Student: How does a nanobody grip a surface where hydrophobic side chains lie among acidic residues and exposed backbone? That is the problem at this site on an archaeal HAD family hydrolase.

The target is: MGRIEVVSFDMEGTLVDPGFSNLIWEEDIPRLYAEQRGIGLGAARERVLGEYTEVGEDRPEWYDVDYWFRRLGLPGDWRELLERRRDACRAYPEARGVLERLRDRHVLIVTSNTIREFLEVQLGDLDEFFAHVFSAPSDFGEVKKSTGFYLRICRMTGTAPTAMAHVGDHPRFDYEAPRQLGIEAFLLSRSGKDEGDHVVQDLREFERRLEMLEDPADR

The starting nanobody is: QVQLQESGGGLVQAGGSLRLSCAASGITFRNNIIAWYRQTPGKQRERIAIILARGYTNYVDSVKGRFTISRDDAKNTMYLQMNSLIPEDTAVYYCNLIHFGKYGVDEFWGRGTQVTVSS

Predicted structure:
């Protein structure tokens, strides 16, 4: 292997689009709420999304589907809801091809802010590429992918931070946090809005940037 | 109840080989991180080898090239092949499993097996 031994990927916005999660949180849960309360779907959606905003993404409860079922008074098993939406999972077009080429020279892992049950459904056929899948909330009870999260991953995998690369779409948690350890971090900006030396627009550009790290003459 | 049982330790002459085994019950190796540690008296345990799915392994420099970690998920057993042993390899060797469960991460240890390398 060259300098980079392990390549870490974010899940939503990087490998798969967020459609599956959006359907669960923004359509299905509101629909259950509407049915439970006997109100219209529009009113239910407004109320449920407002409840999400009141809690906010900085609290551990944000990820906790059991908490939301209790708070909203919803019946049934939310795991069955995830299974019914399995066909809504969509990998980005270039993801499989990039993973196929990278696995020959690198060990591939997933590092994500979502719970393991979501990851298991979203991975689908992509699961075969990864040596391990890490969930910040499910594995470590962490709100975000902090610098401490990446340090723990490096320790658990026996990988020096400078031998790891990471790509994801969040400036703080996929770029700034891993970079503090010397991880080769790339910010994925599919919109093209962000600019900078470590910004890539898709996973093919990320792959090309990794190749450049192993051949400095092409810089 | 999770139990890890090491076997294969013993006395060996320098330059010799040993193969350690770690059998798990109450839990499987699949989807978990599995490692060998060793400890000499008065020192902290040192992780010497780690294995993940898809053949990813990593070793500390002092054993790289001499030790090989492997796993047999069907037998729920992990192995450490130790070649070209030197007296500095004398230690208690422990099987370690980090379980990624529903409610977080749990760490399990075997009881350890003594390896003694004579000059």
């Amino acid at each position: 292997m060259g300098r980079i031994e392990v390549v870490s990927f974010d899940m939503e916005g990087t490998l798969v689009d967020p459609g599956f999660s959006n359907l669960i949180w923004e359509e299905d849960i509101p629909r259950l709420y509407a049915e439970q309360r006997g109100i219209g779907l529009g009113a239910a959606r407004e109320r449920v999304l407002g409840e999400y905003t009141e809690v906010g993404e900085d609290r551990p409860e944000w990820y906790d589907v059991d908490y939301w079922f209790r708070r909203l008074g919803l019946p049934g098993d939310w795991r069955e809801l995830l299974e019914r939406r399995r066909d809504a999972c969509r990998a980005y077009p270039e993801a499989r091809g990039v993973l196929e080429r990278l696995r020959d020279r690198h060990v591939l892992i997933v590092t994500s802010n979502t719970i393991r049950e979501f990851l298991e459904v979203q991975l689908g056929d992509l699961d075969e590429f990864f040596a391990h899948v890490f969930s910040a909330p499910s594995d470590f009870g962490e709100v975000k992918k902090s610098t401490g999260f990446y340090l723990r991953i490096c320790r658990m995998t026996g990988t020096a931070p400078t031998a790891m690369a990471h790509v994801g779409d969040h400036p703080r948690f996929d770029y700034e946090a891993p970079r503090q350890l010397g991880i080769e971090a790339f910010l994925l900006s599919r919109s093209g809005k962000d600019e900078g030396d470590h910004v890539v627009q898709d996973l093919r550009e990320f792959e090309r940037r990794l190749e450049m790290l192993e051949d400095p003459a092409d810089r | 109840q999770v139990q890890l049982q090491e076997s294969g330790g013993g006395l060996v002459q320098a330059g010799g080989s040993l193969r350690l085994s770690c059998a798990a019950s109450g839990i499987t190796f699949r989807n978990n991180i599995i490692a060998w540690y060793r400890q000499t008296p008065g020192k902290q345990r040192e992780r010497i080898a780690i294995i993940l799915a898809r053949g990813y392994t990593n070793y500390v420099d002092s054993v790289k090239g001499r030790f090989t970690i492997s796993r047999d998920d069907a037998k729920n057993t992990m192995y450490l092949q130790m070649n070209s042993l030197i007296p500095e390899d004398t230690a208690v060797y422990y099987c370690n499993l980090i379980h990624f469960g529903k409610y977080g991460v749990d760490e399990f240890w075997g009881r350890g097996t003594q390896v003694t390398v004579s000059s």

Tutor: It has to cover the greasy patches while satisfying any polar groups it takes away from water. All structures and outcomes here are computational estimates, and none has been measured. Numbering runs sequentially along each chain, without an antibody scheme.

Student: In the binder's CDR2, Arg54 lies against target Glu128 and Ala131 and hydrogen-bonds to the Glu128 backbone. How is predicted binding affected by Arg54→Tyr?

Tutor: Very negatively, so the starting design stays. The mutant has no reliable bound arrangement to inspect. A rigid, neutral ring may be a poor substitute for a flexible cation beside this acidic stretch.

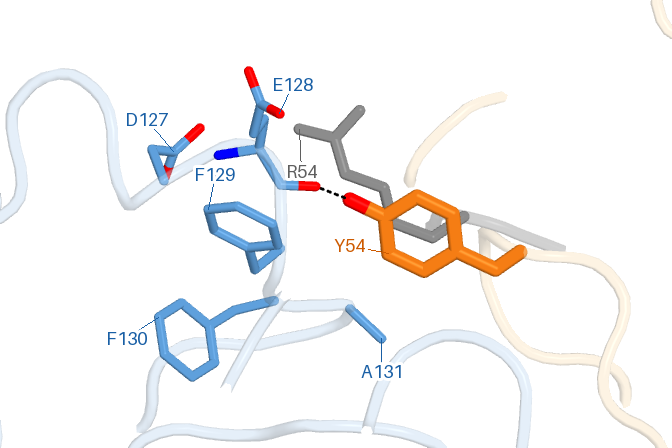
Arg54→Tyr beside target Asp127 through Ala131, with the old side chain gray, the new one orange and target residues blue. Dashes in these pictures mark polar contacts in a single prediction; the text goes by what most predictions agree on, which may be fewer bonds.

Student: Binder Leu52, like Arg54, touches target Ala131, and Gly104 shares a backbone hydrogen bond with target Ser138. Is Leu52→Met + Arg54→Glu + Gly104→Trp expected to be a poorer binder?

Tutor: Yes, far poorer, and its placement is uncertain. Glutamate might be repelled by target Asp127 and Glu128, or tryptophan might crowd CDR3, but the three edits cannot be separated.

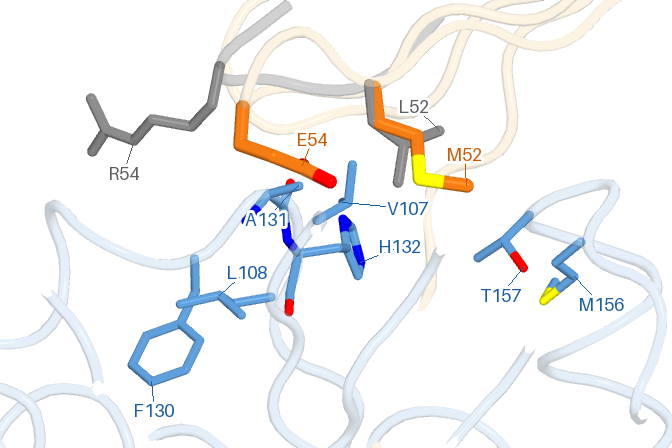
Leu52→Met + Arg54→Glu overlaid on the earlier pose, near target Phe130, Ala131 and Thr157.

Student: Binder Ile50 rests on target Thr157. True or false: the Ile50→Leu mutant is predicted to bind less tightly.

Tutor: False; it is predicted to bind more tightly and becomes the best design so far. Leucine still meets Thr157, while binder Tyr56 loses contact with target Val6, Thr157 and Thr159. Those changes don't explain the gain, though branching farther from the backbone may fit better.

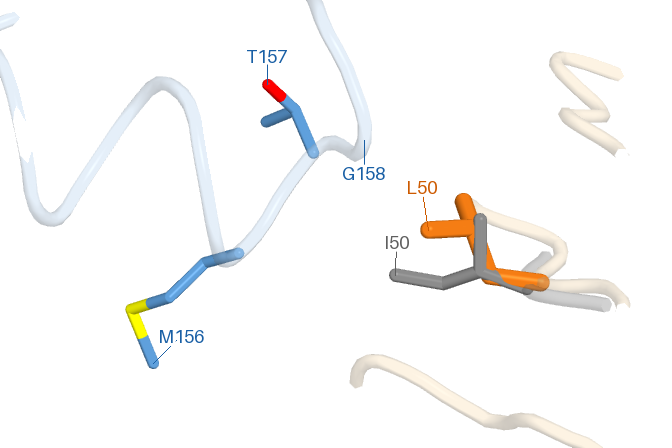
Ile50→Leu beside target Met156, Thr157 and Gly158.

Student: Binder Asn31, in CDR1, grazes target His132, and Ala53 sits against target Ala131. Does Asn31→Gly + Ala53→Ser make a better binder?

Tutor: Yes, in the prediction, and both edits carry forward. Gly31 remains peripheral, while Ser53 hydrogen-bonds to His132 and the Ala131 backbone. Binder Arg54 trades its contacts with target Glu128 for packing on Asp127 and a backbone bond to Ala131. The small hydroxyl plausibly helps by satisfying nearby polar groups, although neither edit is tested alone.

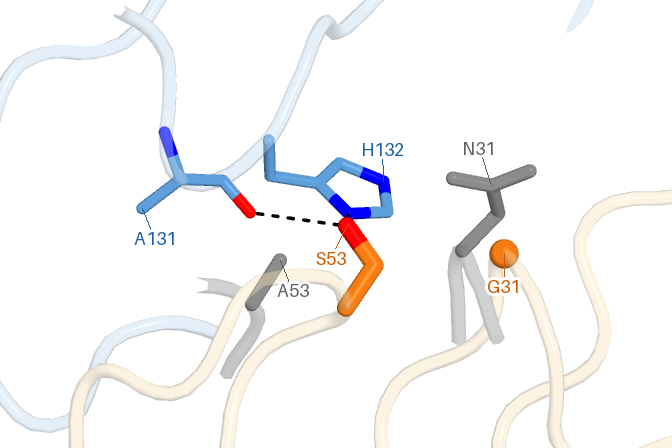
Asn31→Gly + Ala53→Ser beside target Ala131 and His132.

Student: Ser53 now holds those bonds, Tyr56 leans on target Val107, and Gly104 skims target Ser138 and Asp139. How does Ser53→Ala + Tyr56→Gly + Gly104→Ser affect modelled binding?

Tutor: It weakens greatly. All three new residues make only glancing contact. The serine's bonds disappear, as do those from binder Asn58 and Val105 to the backbone of target Thr157 and Asp139. Losing polar links across the site probably matters, but no single edit can be blamed.

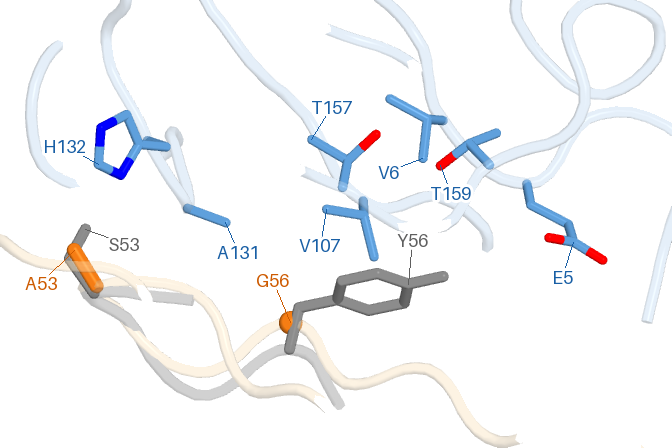
Ser53→Ala + Tyr56→Gly near target Val107, Ala131 and His132.

Student: Binder Arg54 forms a salt bridge with target Asp127 and bonds to the backbone of Asp127, Phe130 and Ala131. Gly101 just reaches target Ser138. Is Arg54→Lys + Gly101→Ser poorer than the best design so far?

Tutor: Yes, it is computed to be poorer. Lysine keeps the bridge and hydrogen bonds but no longer packs against Asp127, and Ser101 hardly engages Ser138. The cost could come from that packing or from losing glycine's backbone freedom.

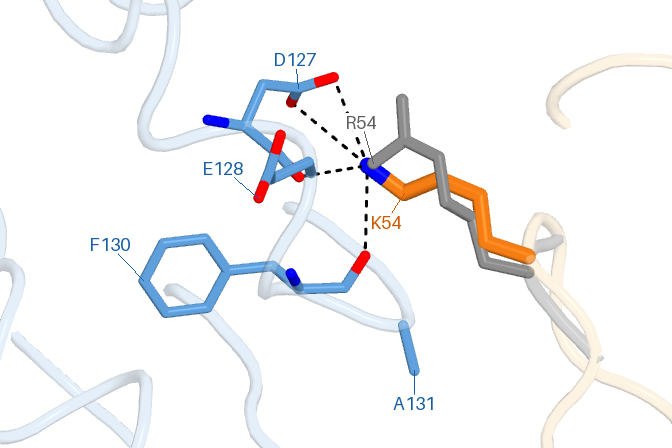
Arg54→Lys beside target Asp127, Phe130 and Ala131.

Student: Back to Ser53 and its bonds to target Ala131 and His132. True or false: Ser53→Lys loosens predicted binding.

Tutor: False; it is roughly equal, and serine stays. Lys53 gives up those bonds but touches Ala131 and forms a salt bridge with target Asp127. Binder Leu52 loses target Thr157, and Arg54 rearranges its contacts. The new charge pair seems to offset the losses and no more.

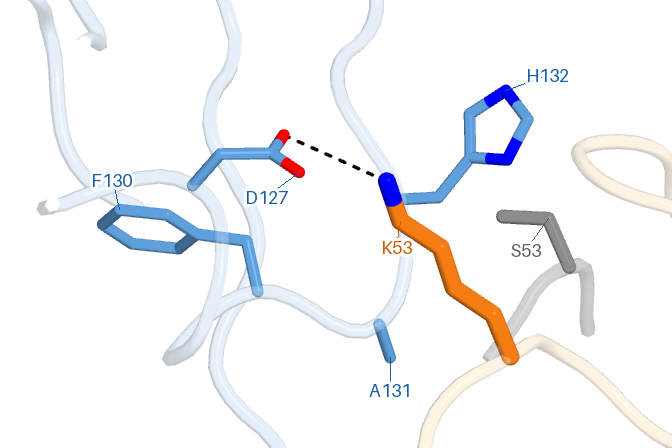
Ser53→Lys near target Asp127, Ala131 and His132.

Student: Does Arg54→His, replacing the partner of target Asp127 and the nearby backbone, make a better binder?

Tutor: No, the prediction is far worse. Histidine touches target Phe130 and Ala131 and keeps the Phe130 backbone bond, but the salt bridge goes, along with both bonds from binder Ser53. Being shorter and mostly neutral, it probably cannot serve as Asp127's partner.

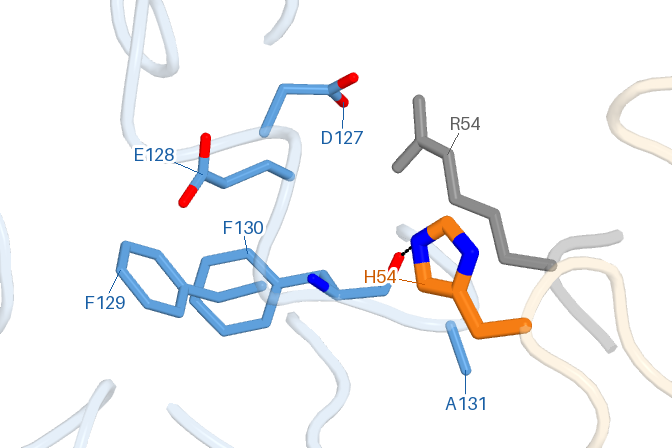
Arg54→His beside target Asp127 through Ala131.

Student: Besides Arg54 at target Asp127, consider binder His99, with no lasting contact, and Tyr103, which brushes target Ser138. How is computed binding affected by Arg54→Lys + His99→Asp + Tyr103→Gly?

Tutor: Negatively, so these edits are dropped. Lysine again preserves the polar bonds without the Asp127 packing, Asp99 and Gly103 add no contacts, and binder Phe100 gains target Met156. The contacts offer no clear explanation; altered CDR3 charge or flexibility might contribute.

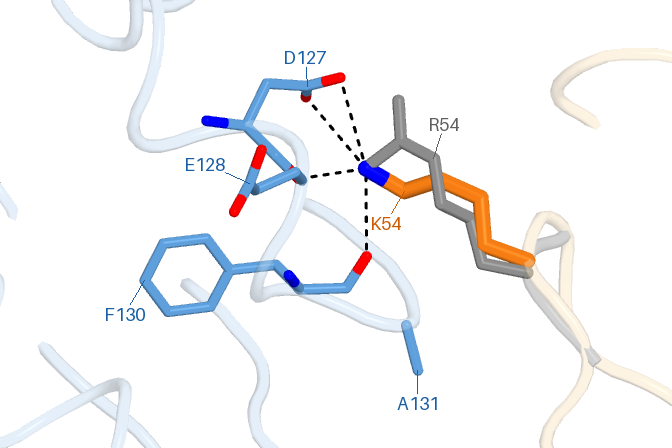
Arg54→Lys with target Asp127, Glu128, Phe130 and Ala131.

Student: Arg54 still pairs with target Asp127, Tyr56 covers target Val107, and binder Thr57 has no steady partner. Is Arg54→Lys + Tyr56→Gly + Thr57→Ala a poorer binder?

Tutor: No, it is predicted to be better, and becomes the best design so far. Lys54 retains the salt bridge and backbone bonds, Gly56 scarcely reaches Val107, and Ala57 stays out of contact. No new interaction explains the gain; perhaps CDR2 settles more easily. Lys54 and Gly56 both appear in earlier losing mutants, so a combination's outcome need not apply to each edit.

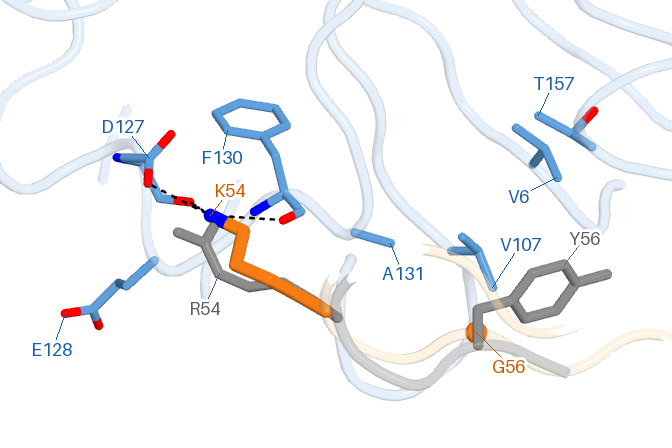
Arg54→Lys + Tyr56→Gly near target Val107, Asp127 and Ala131.

Student: Binder Ile33 contacts target His132 and Phe134, Leu50 meets target Thr157, and Val105 lies on target Asp139 and Phe140. True or false: Ile33→Gln + Leu50→Tyr + Val105→His is expected to bind less tightly.

Tutor: True, much less tightly, with no convincing docked structure. Three aliphatic contacts change together, so added polarity, added bulk or both may spoil the fit.

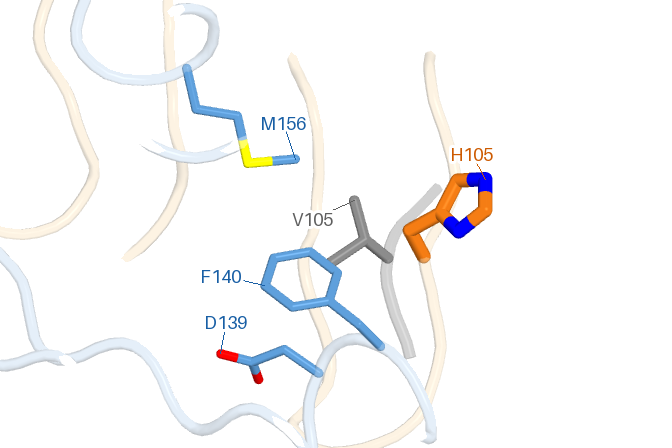
Val105→His overlaid on the earlier pose, near target Asp139, Phe140 and Met156.

Student: Binder Leu52 spans target Ala131 and Thr157, Ser53 bonds to target Ala131 and His132, and Phe100 in CDR3 covers target His132, Phe134 and Asp139. Does Leu52→Thr + Ser53→Ala + Phe100→His improve the binder?

Tutor: No, it is modelled as far worse, and the nanobody shifts. His100 touches Phe134 and hydrogen-bonds to His132 and Asp139, but Thr52 keeps only Ala131 and Ala53 disengages. Binder Ile33 and Leu50 lose target Phe134 and Thr157, respectively. The new polar bonds apparently cannot repay the lost packing and serine bonds.

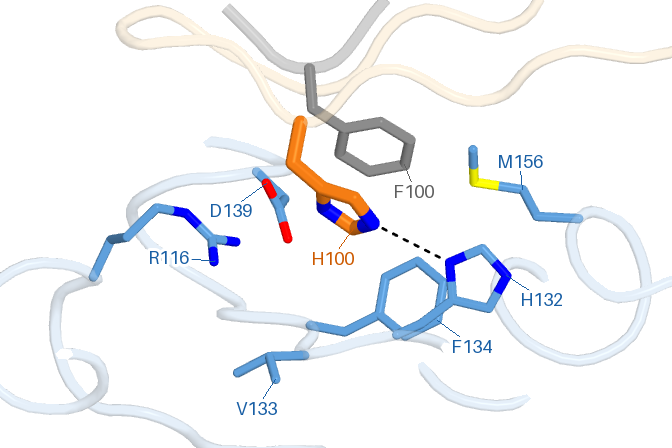
Phe100→His among target His132, Phe134 and Asp139.

Student: Alongside those Leu52 and Phe100 contacts, binder Ile98 presses on target Met156. What does Leu52→Ile + Ile98→Ser + Phe100→Asn do to predicted binding?

Tutor: It falls sharply, and the new contacts cannot be assigned reliably. Two small polar side chains would probably cover target Phe134 and Met156 poorly, though the altered branching at binder position 52 may also count.

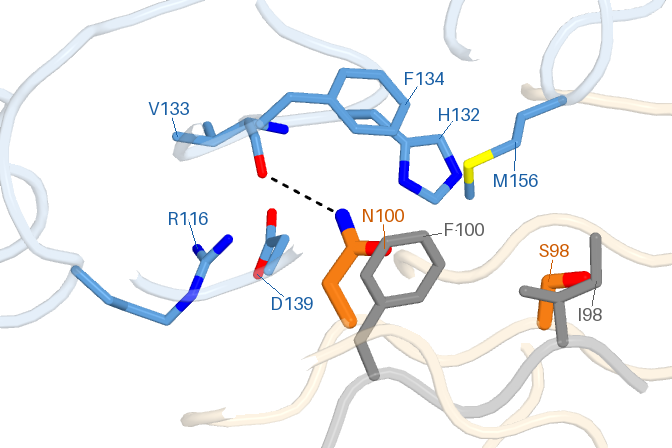
Ile98→Ser + Phe100→Asn near target His132, Phe134 and Met156.

Student: With Leu50 on target Thr157 and Phe100 over target His132, Phe134 and Asp139, is Leu50→Ile + Phe100→His poorer than the best design so far?

Tutor: Yes, far poorer by prediction. The binder moves, leaving Ile50 only in light contact and His100 against target Asp139, Phe140 and Met156. Binder Ile98 loses Met156, and Asn58 its bond to Thr157. Both His100 mutants shift, suggesting that phenylalanine helps seat the binder, but this one also reverses a favorable edit.

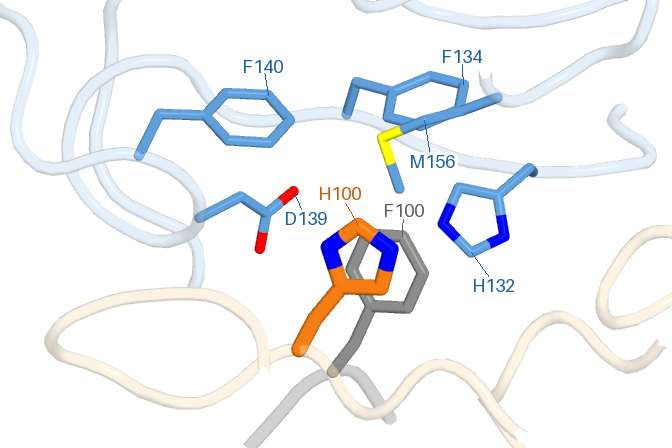
Phe100→His near target Phe134, Asp139, Phe140 and Met156.

Student: Binder Leu50 and Leu52 share target Thr157, and Leu52 also meets target Ala131. True or false: Leu50→Gln + Leu52→Trp weakens computed binding.

Tutor: True, by a wide margin. Gln50 hydrogen-bonds to the Thr157 backbone, and Trp52 spreads onto target Val6, Val107, Ile109, His132 and Phe134. Yet binder Ile33 loses Phe134, and Ser53 and Asn58 lose bonds to the target backbone. The large ring may displace its neighbors, so broader contact need not mean a better fit.

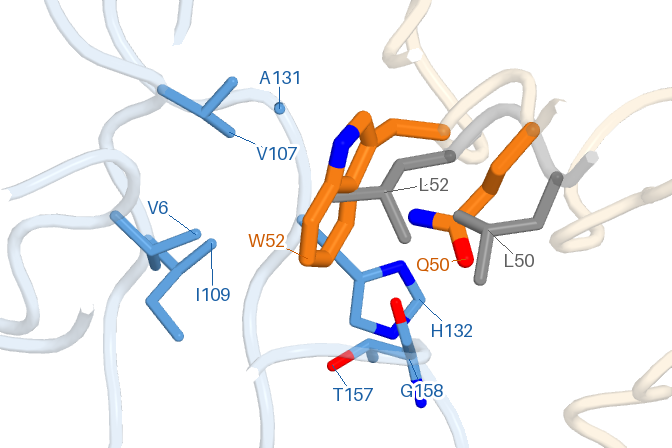
Leu50→Gln + Leu52→Trp near target Val107, Ile109, Ala131 and Thr157.

Student: Binder Ser53 bonds to target Ala131 and His132, Gly55 grazes that alanine, and Val105 touches target Asp139 and Phe140. Does Ser53→Pro + Gly55→Gln + Val105→Ala make a better binder?

Tutor: No, a much worse one is predicted, with no dependable pose. Proline has neither a hydroxyl nor a backbone NH to donate, glutamine may strain the loop, and alanine offers less surface. Any of these could contribute.

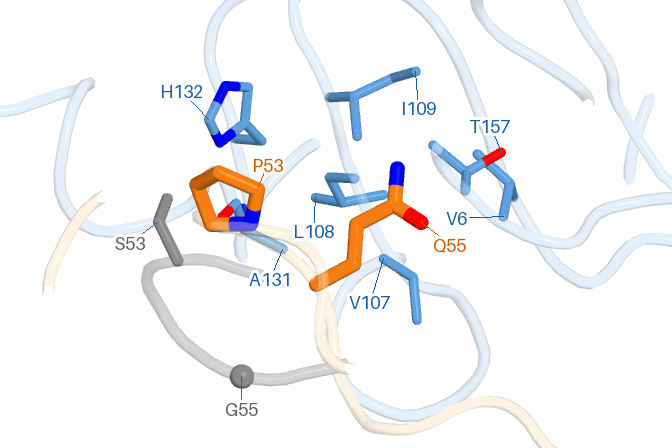
Ser53→Pro + Gly55→Gln overlaid on the earlier pose, near target Val107, Ala131 and His132.

Student: Binder Gly31 only brushes target His132, as Gly104 does target Ser138 and Asp139. How is expected binding affected by Gly31→Ile + Gly104→Asp?

Tutor: Negatively, so both glycines stay. Ile31 reaches target Arg116, Asp104 remains marginal, and target Met156 exchanges binder Ile98 for Ile33 and Phe100. A carboxylate near Asp139 may be repelled, or the loops may need glycine's flexibility.

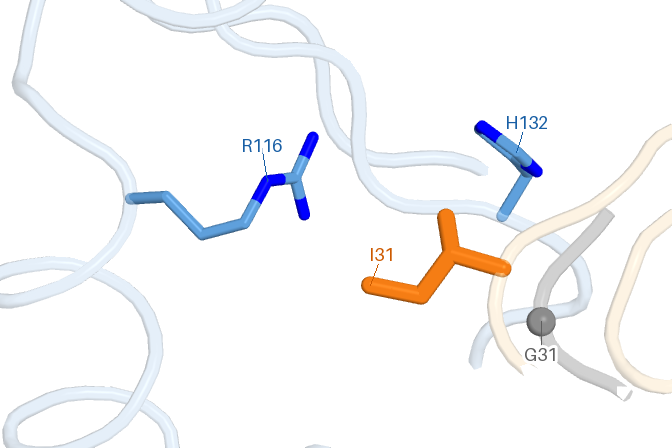
Gly31→Ile beside target Arg116 and His132.

Student: Which design is best overall?

Tutor: The one carrying Asn31→Gly + Ile50→Leu + Ala53→Ser + Arg54→Lys + Tyr56→Gly + Thr57→Ala. It is predicted to bind far better than the start, with a confidently modelled interface.

Its sequence is: QVQLQESGGGLVQAGGSLRLSCAASGITFRGNIIAWYRQTPGKQRERIALILSKGGANYVDSVKGRFTISRDDAKNTMYLQMNSLIPEDTAVYYCNLIHFGKYGVDEFWGRGTQVTVSS

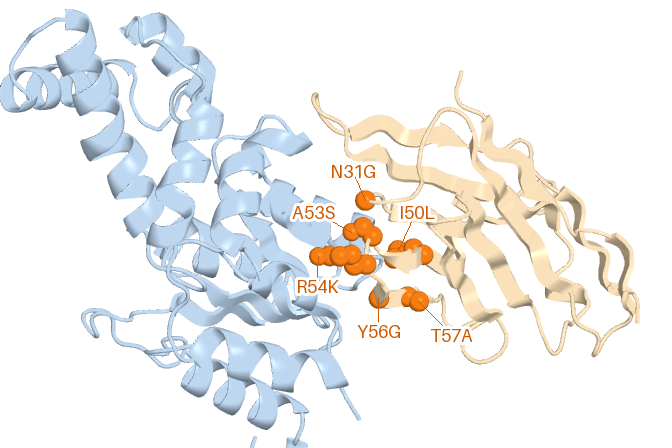
The final complex, with the target pale blue, the binder pale orange and side chains that differ from the start as orange spheres.

Student: So what does this target want from a binder?

Tutor: The predictions favor a long, positive side chain at binder position 54, pairing with target Asp127 and the nearby backbone. Serine at 53 suits target Ala131 and His132, though lysine fares about equally. Binder Arg47 and Asn58 supply further hydrogen bonds to the backbone of target Arg155, Thr157 and Gly158.

Between these polar anchors, they favor hydrophobic packing: Leu50 and Leu52 on target Thr157, Ile33 and Phe100 on target His132 and Phe134, Ile98 on target Met156, and Val105 on target Phe140. Binder position 56 can do without its ring, at least alongside Lys54 and Ala57.

They argue against tyrosine or histidine at 54. Less certainly, because the evidence comes from combined edits, they also disfavor acids near target Asp127 or Asp139, bulky rings at binder positions 50 and 52, and polar replacements for the hydrophobic contacts, especially Phe100.